The starting design was an antibody Fv modelled against a Roadblock/LC7 domain-containing protein from Rhodobacterales.

Target: MDITGRLHSLRETTPGCALVAFGDLSTQLVLRSSAAVQVRQEFLDQLCAQAEHGFCLQDALAGWNTPRGEGSAEVIVVTPQETRIYIRRPGAAQDTACDAILCVCDTESSARTLISPAMTLLHDLSEGA

Starting design: VH: QVQLVQSGAEVKKPGASVKVSCKASGYTFTNHNIHWVRQAPGQGLEWMGYINPNDGDTNYHQNFKDRVTMTRDTSISTAYMELSRLRSDDTAVYYCARNVHFNSRRLIFDPWGQGTTVTVSS VL: DIVMSQSPSSLSASVGDRVTITCKSSQSFLYSDGSNNYVAWYQQKPGKSPKLLIYWSHFFSSGVPDRFSGSGSGTDFTLTISSLQPEDFATYYCQQTSNPATFGQGTKLEIK

Predicted structure:
């Protein structure tokens, strides 16, 4: 229902989390976000594009290394500067299959705590949109 | 708005102690660590340590460990820094600052208090 | 402690100039928490407390104009002001964000 409020709650209860955003992988657009401080639109565009490319790569590799129908739920980009995590619902209906939660955290361990609640948020959005 | 308001200027003699207060408003006080940073006249910034207001746990820089005590009173959303056995080179502006992230291992400060000038002179 | 070395210590510039301030850390990686030594940048005007400008290249404190940008990785970091304005004359500090936090010595930006 209140997407922005749900994103705020995720960020404010996740240690070291600087950003939680809701985006559409098919258009590479961030639709809503919550940040500890402001971020520029160029950065949000970059995150969504990276997420789409990362999932495309993982889906291609899954065809070679993973049984069909088991797409990846997350992409993690770990750098010395920050950890980014992009989360989707594998097997979601076609009209919500491109919904994603995009996050920036201080560490990989902080980022991984977002997987379960982000999938719950994506599920709730697909049911009550 | 998120705001940190500090107590007023202090003049102390060598060997005395000073206790600076930092009152927080506009956010959940217990969710963000309060850090203390000082600045000697004409000098840069020196991190002193922090307190976690939720449980009162503290972490002090080695240079201040045996002279500094950081406390808080959650009922009035106020953090305190006490520095004992003052020396003339403790003359500085003392700032409190909030860590911008919930429970983060990265130390990024927003906002800062207005600063408290402490002058130590004989 | 990680040493942060800023350059230059002072700089004279005119309104409209492009200004670059650099900051170099003594280490690129911190063992104890697995985190990096990426930076935050602060602006301080005379008689005022420091104000956060930017951290992690992309996170800007409220009211920071688009002319400010940060970049760098490893041990070398920069703050850039693309077109200097009168209100930008201040002292700038970089800060590595691990524990214990350490700051560069500052760069005083003065009007020419």
């Amino acid at each position: 229902m209140d997407i922005t409020g749900r994103l705020h709650s995720l960020r404010e209860t996740t240690p070291g989390c600087a950003l939680v955003a809701f985006g559409d992988l098919s258009t590479q657009l961030v639709l809503r976000s919550s940040a500890a401080v402001q971020v520029r639109q160029e950065f949000l565009d970059q995150l969504c594009a990276q997420a789409e490319h990362g999932f495309c790569l993982q889906d291609a590799l899954a065809g070679w290394n993973t049984p069909r129908g088991e797409g990846s739920a997350e992409v993690i980009v770990v750098t010395p500067q920050e950890t980014r995590i992009y989360i989707r619902r594998p097997g979601a209906a076609q009209d919500t299959a491109c919904d994603a939660i995009l996050c920036v955290c201080d560490t990989e361990s902080s980022a991984r705590t977002l997987i379960s609640p982000a999938m719950t948020l994506l599920h709730d959005l697909s049911e009550g949109a | 708005q998120v705001q940190l308001v500090q107590s007023g200027a202090e003049v102390k003699k060598p060997g005395a102690s000073v206790k600076v207060s930092c009152k927080a408003s506009g956010y959940t006080f217990t969710n963000h660590n309060i850090h203390w940073v000082r600045q000697a006249p004409g000098q840069g910034l020196e991190w002193m340590g922090y307190i976690n207001p939720n449980d009162g746990d503290t972490n002090y820089h080695q240079n201040f460990k045996d002279r500094v005590t950081m406390t808080r009173d959650t009922s009035i959303s106020t953090a305190y820094m006490e520095l004992s056995r003052l020396r003339s080179d403790d003359t500085a502006v003392y700032y409190c600052a909030r860590n911008v992230h919930f429970n983060s291992r990265r130390l990024i400060f927003d906002p800062w208090g207005q600063g408290t000038t402490v002058t130590v002179s004989s | 402690d990680i040493v942060m070395s800023q350059s230059p210590s002072s700089l004279s510039a005119s309104v409209g100039d492009r200004v670059t301030i650099t900051c170099k850390s003594s280490q690129s990686f911190l063992y104890s928490d697995g985190s990096n030594n990426y930076v935050a940048w602060y602006q301080q005007k005379p008689g005022k407390s420091p104000k956060l400008l930017i951290y992690w290249s992309h996170f800007f404190s409220s009211g920071v104009p688009d002319r400010f940008s940060g970049s760098g990785s490893g041990t070398d970091f920069t703050l850039t002001i693309s077109s200097l304005q009168p209100e930008d004359f201040a002292t700038y500090y970089c800060q590595q964000t691990s524990n214990p936090a350490t700051f560069g010595q500052g760069t005083k930006l003065e009007i020419k």

Every structure and effect described here was predicted, and none was measured. Binder residues are marked HC (heavy chain) or LC (light chain) and numbered sequentially along each chain; unmarked residues belong to the target.

In CDR-H3, HC H101 and HC F102 lay along the target stretch from E12 to A18, while HC S104 and HC R106 reached D106. In CDR-L2, LC W56 and LC F59 covered a largely nonpolar patch around A18 and V104. LC F60 and nearby framework residues met the loop from V37 to R40. Each round made one edit to the template, meaning the best design up to that point.

## Round 1: LC Y55W

LC Y55W enlarged a framework tyrosine that rested against V37. Compared with the template, the variant showed a large predicted loss of affinity. It could not be placed reliably on the target, perhaps because the indole needed more room than this spot offered.

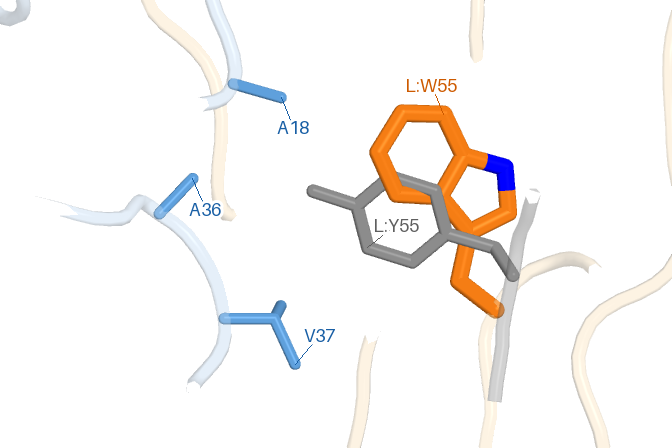
LC Y55W near target A18, A36 and V37, with the old side chain gray, the new one orange and target residues blue. Throughout, dashed lines are the polar contacts of just the one model drawn; the description keeps to bonds found in a majority of the models.

## Round 2: HC R106Y

HC R106Y replaced an arginine that lay against D106 and hydrogen-bonded to the backbones of Q81 and D106. Taken on its own, the edit appeared to disfavor modelled binding. Tyrosine still touched D106 but made neither bond, while HC H32 gained one to E12. A rigid ring may have suited this polar spot less well than a flexible side chain.

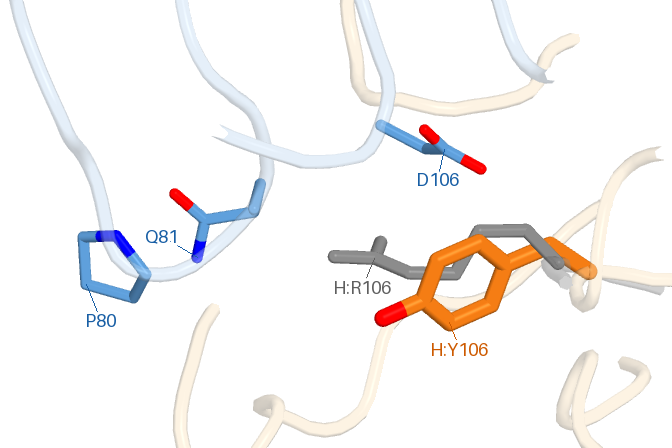
HC R106Y with target P80, Q81 and D106.

## Round 3: HC V100L

HC V100L lengthened a CDR-H3 residue that only grazed A36 and V37. The edit weakened predicted binding. Leucine packed against both, but LC F59 lost contact with F43 and LC N36 lost its bond to the P80 backbone. The added bulk may have nudged the light chain out of position.

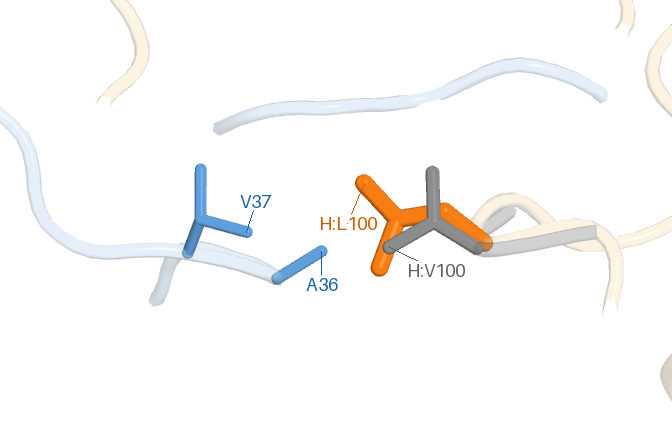
HC V100L beside target A36 and V37.

## Round 4: HC R105S

HC R105S shortened a CDR-H3 arginine that had only marginal contact with D106. The verdict on this variant: it was predicted to bind better, and it became the template. Serine was equally peripheral, and the hydrogen bonds from LC N36 to P80 and LC P65 to R40 disappeared. The contacts did not explain the gain.

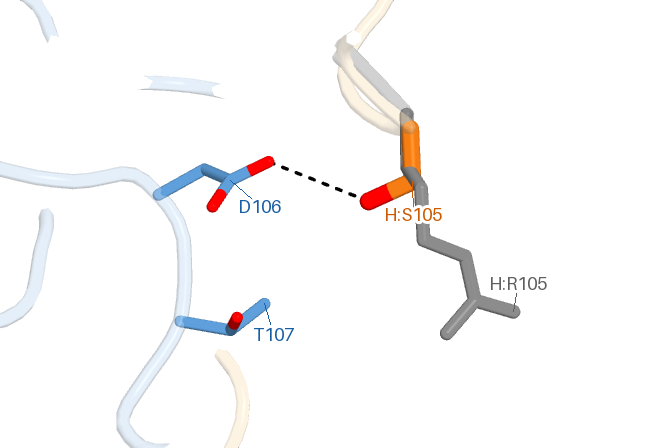
HC R105S near target D106 and T107.

## Round 5: LC H58D

LC H58D put an acid in place of a CDR-L2 histidine that leaned on F43. Relative to the template, the variant showed a computed gain in affinity, and the edit was carried forward. Aspartate kept the F43 contact. Its charge may have complemented nearby R84, although no salt bridge was seen.

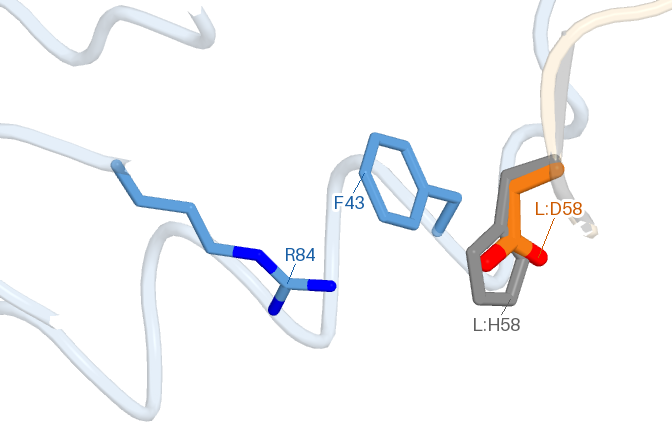
LC H58D with target F43 and R84.

## Round 6: LC W56N

LC W56N removed a tryptophan that covered A18, Q81, E82, V104, C105 and D106 and hydrogen-bonded to the Q81 backbone. By itself, the edit was predicted to disfavor binding. Asparagine made only a hydrogen bond to E82. The heavy chain gained polar contacts with E12 and D106, but other contacts with G16, L19 and Q38 were lost. Scattered polar bonds probably could not replace the broad indole surface.

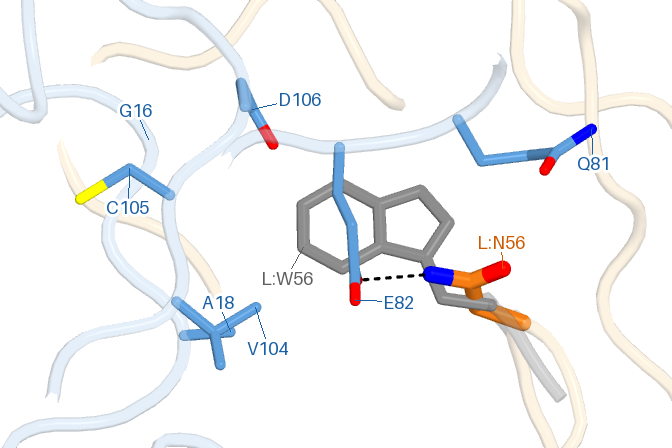
LC W56N among target G16, A18, Q81, E82, V104, C105 and D106.

## Round 7: LC S57L

LC S57L replaced a CDR-L2 serine that hydrogen-bonded to Q81. The edit sharply weakened modelled binding. Leucine pressed against Q81 without the bond, suggesting that nonpolar bulk was a poor substitute for a small polar partner.

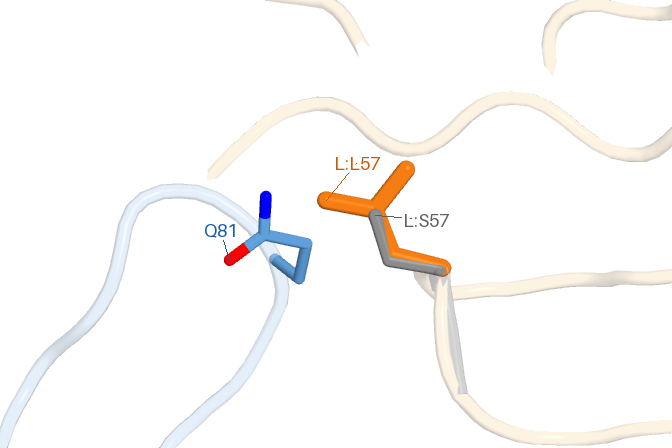
LC S57L beside target Q81.

## Round 8: LC F60L

LC F60L changed a phenylalanine that lay against Q38 and R40 and paired backbone to backbone with Q38. The upshot was a variant predicted to bind far worse. No dependable binding geometry emerged. The flat ring may have been needed to support those long target side chains.

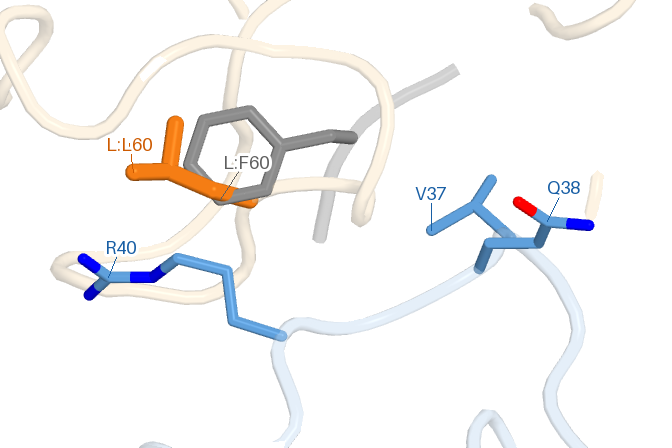
LC F60L with target V37, Q38 and R40.

## Round 9: HC S104K

HC S104K put lysine where serine had hydrogen-bonded to D106. Against the template, the variant showed a large loss of computed affinity, and its position on the target was uncertain. Although lysine can pair with an acid, it was probably too long for this site.

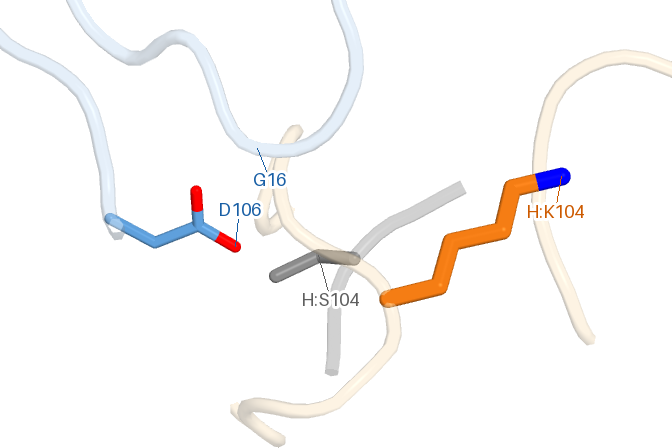
HC S104K laid onto the template's pose, with target G16 and D106.

## Round 10: HC N103W

HC N103W enlarged a CDR-H3 asparagine that brushed P15 and G16. Taken alone, the edit appeared to strongly disfavor predicted binding. Tryptophan touched them just as lightly, while LC W56 lost contact with C105 and LC S61 lost its backbone bond to Q38. The ring seemingly disturbed the fit without adding useful packing.

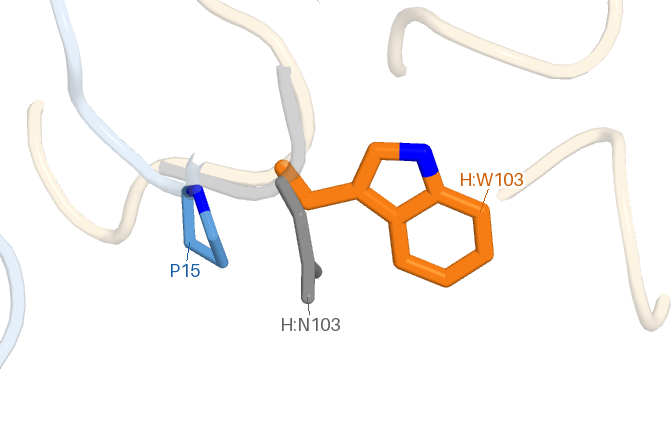
HC N103W near target P15.

## Round 11: LC S61G

LC S61G removed the side chain from a CDR-L2 serine whose backbone hydrogen-bonded to Q38. The edit improved predicted binding and joined the template. Glycine kept the same bond, so the contacts offered no explanation, though its conformational freedom may have eased strain in the loop.

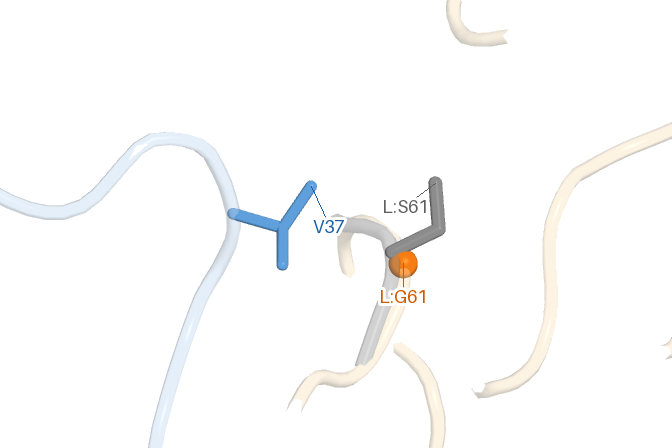
LC S61G near target V37.

## Round 12: HC N31R

HC N31R lengthened a CDR-H1 residue that scarcely reached E12. As for this variant, it was expected to bind about the same, and the template stayed unchanged. Arginine formed a salt bridge with E12, while HC H101 lost contact with C17. These changes may have cancelled, or a bridge at the rim may have been worth little.

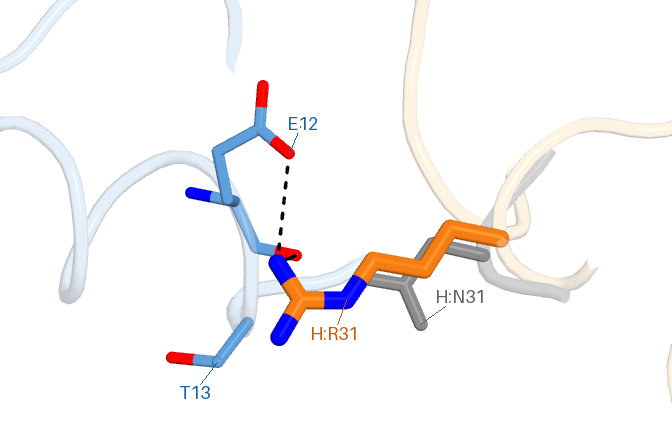
HC N31R with target E12 and T13.

## Round 13: LC F59E

LC F59E put a charge in place of the ring nestled among A18, L19, V37, V39, F43 and V104. Compared with the template, the variant showed a steep drop in predicted affinity. It found no reliable placement, probably because burying a carboxylate among nonpolar residues is costly.

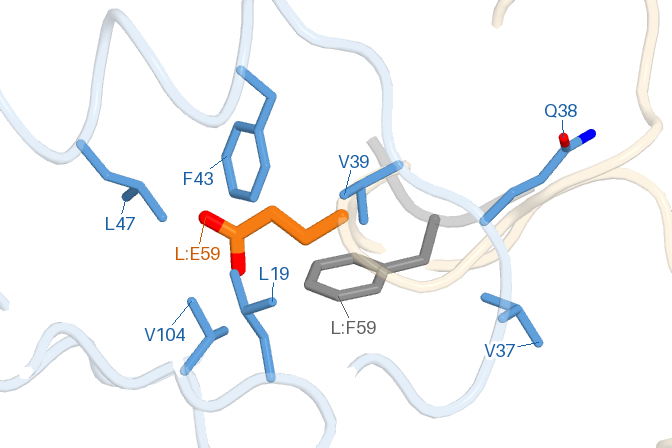
LC F59E laid onto the template's pose, with target L19, V37, Q38, V39, F43, L47 and V104.

## Round 14: LC F59M

LC F59M offered methionine to the same nonpolar pocket that phenylalanine occupied. On its own, the edit appeared to heavily disfavor modelled binding. Methionine kept the ring's partners except L19, while HC H101 lost C17 and LC G61 lost its bond to Q38. Hydrophobicity alone seemed insufficient without the ring's size and rigidity.

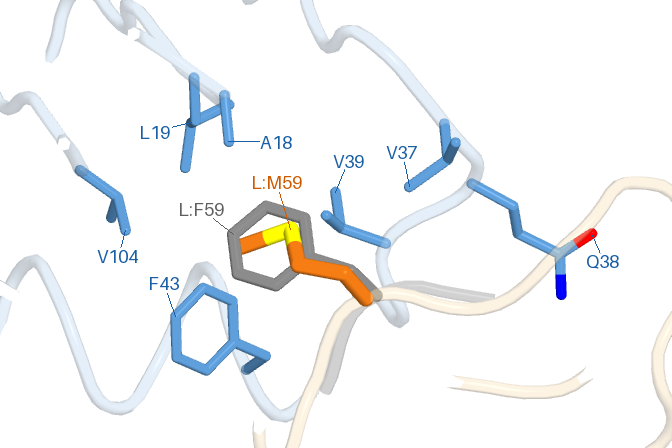
LC F59M among target A18, L19, V37, Q38, V39, F43 and V104.

## Round 15: LC F59V

LC F59V substituted a short, branched side chain for the ring that reached L19 and its neighbors. The edit greatly weakened computed binding. The resulting complex was too uncertain to assign contacts, but valine probably left much of the pocket empty.

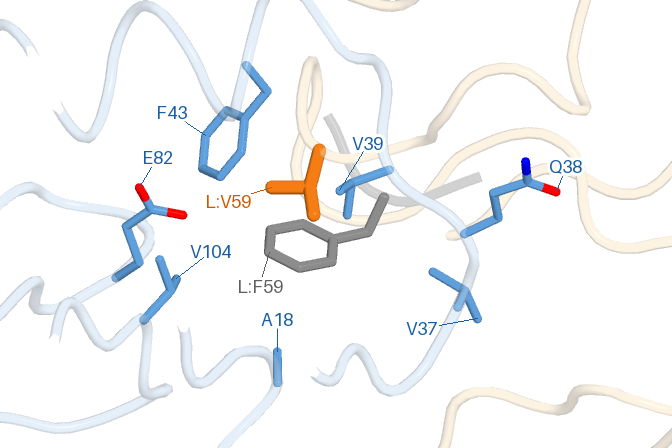
LC F59V with target A18, V37, Q38, V39, F43, E82 and V104.

## Round 16: HC R106Q

HC R106Q neutralized an arginine that, in this template, simply rested against D106. The result: the variant was predicted to bind about as well, and it was not adopted. Glutamine only skimmed Q81 and D106, while HC S105 gained a backbone hydrogen bond to D106. Positive charge therefore seemed dispensable here.

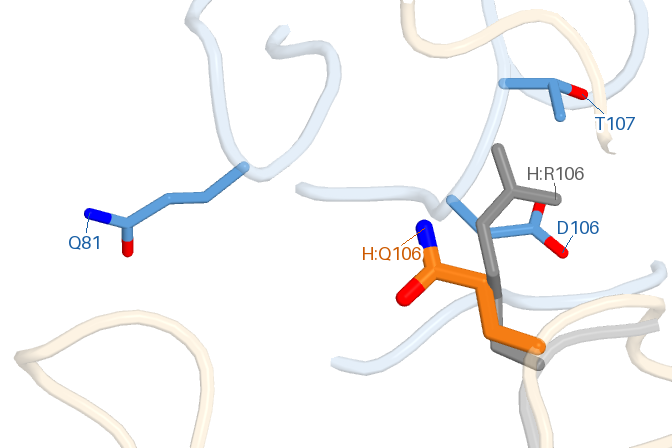
HC R106Q near target Q81, D106 and T107.

## Round 17: LC F60V

LC F60V shrank the residue that packed against Q38 and R40 and bonded to the Q38 backbone. Relative to the template, the variant showed a large predicted loss of affinity. Valine kept both interactions with Q38 but no longer reached R40, and LC V64 lost its backbone bond to Q38. As with leucine, an aliphatic side chain seemed unable to stand in for the ring.

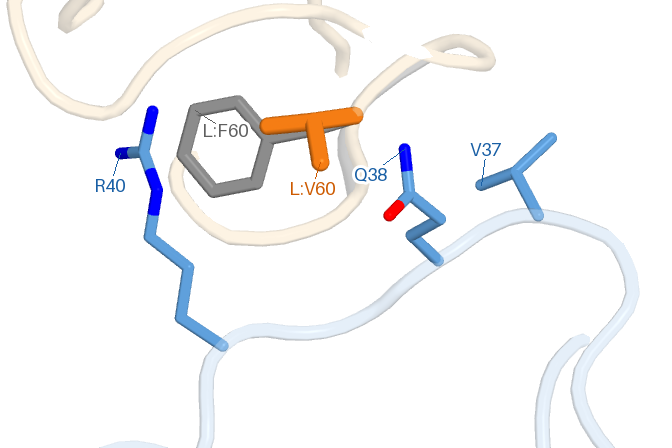
LC F60V with target V37, Q38 and R40.

## The final design and what the predictions favored

The best design combined HC R105S, LC H58D and LC S61G. It was predicted to bind far better than the starting design, and its interface was modelled with confidence.

Final design: VH: QVQLVQSGAEVKKPGASVKVSCKASGYTFTNHNIHWVRQAPGQGLEWMGYINPNDGDTNYHQNFKDRVTMTRDTSISTAYMELSRLRSDDTAVYYCARNVHFNSSRLIFDPWGQGTTVTVSS VL: DIVMSQSPSSLSASVGDRVTITCKSSQSFLYSDGSNNYVAWYQQKPGKSPKLLIYWSDFFGSGVPDRFSGSGSGTDFTLTISSLQPEDFATYYCQQTSNPATFGQGTKLEIK

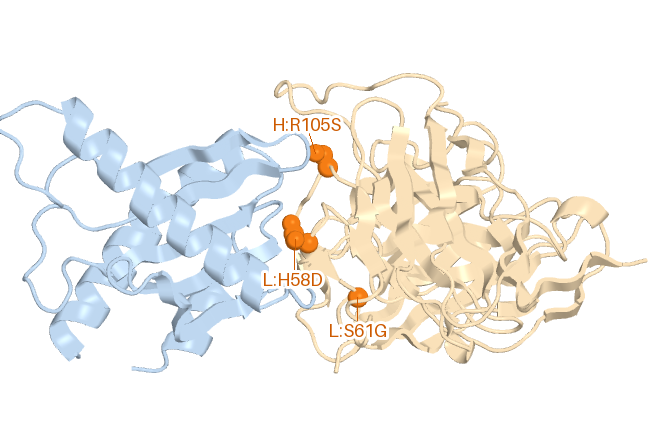
The final complex, with the target pale blue, the binder pale orange and the side chains that differ from the start as orange spheres.

The predictions favored an aromatic core on the light chain. LC F59 filled the pocket formed by A18, L19, V37, V39, F43 and V104, LC F60 lay against Q38 and R40, and LC W56 spanned the surface from A18 to D106. Every replacement tried at these positions lowered predicted affinity, even the hydrophobic ones. Beside V37, LC Y55 was preferred to a larger ring.

Around that core, the predictions favored small hydrogen-bonding residues, with LC S57 facing Q81 and HC S104 facing D106. They also preferred the compact HC S105, LC D58 and LC G61, for less certain reasons. HC R106 tolerated glutamine but not tyrosine. HC H101, HC F102 and the salt bridge from LC D66 to R40 remained in the interface but went untested.

The predictions argued against placing an acid in the nonpolar pocket or adding bulk at HC V100, HC N103, HC S104 or LC S57. A new contact was no guarantee of progress: neither closer packing on A36 and V37 nor a salt bridge to E12 improved modelled binding.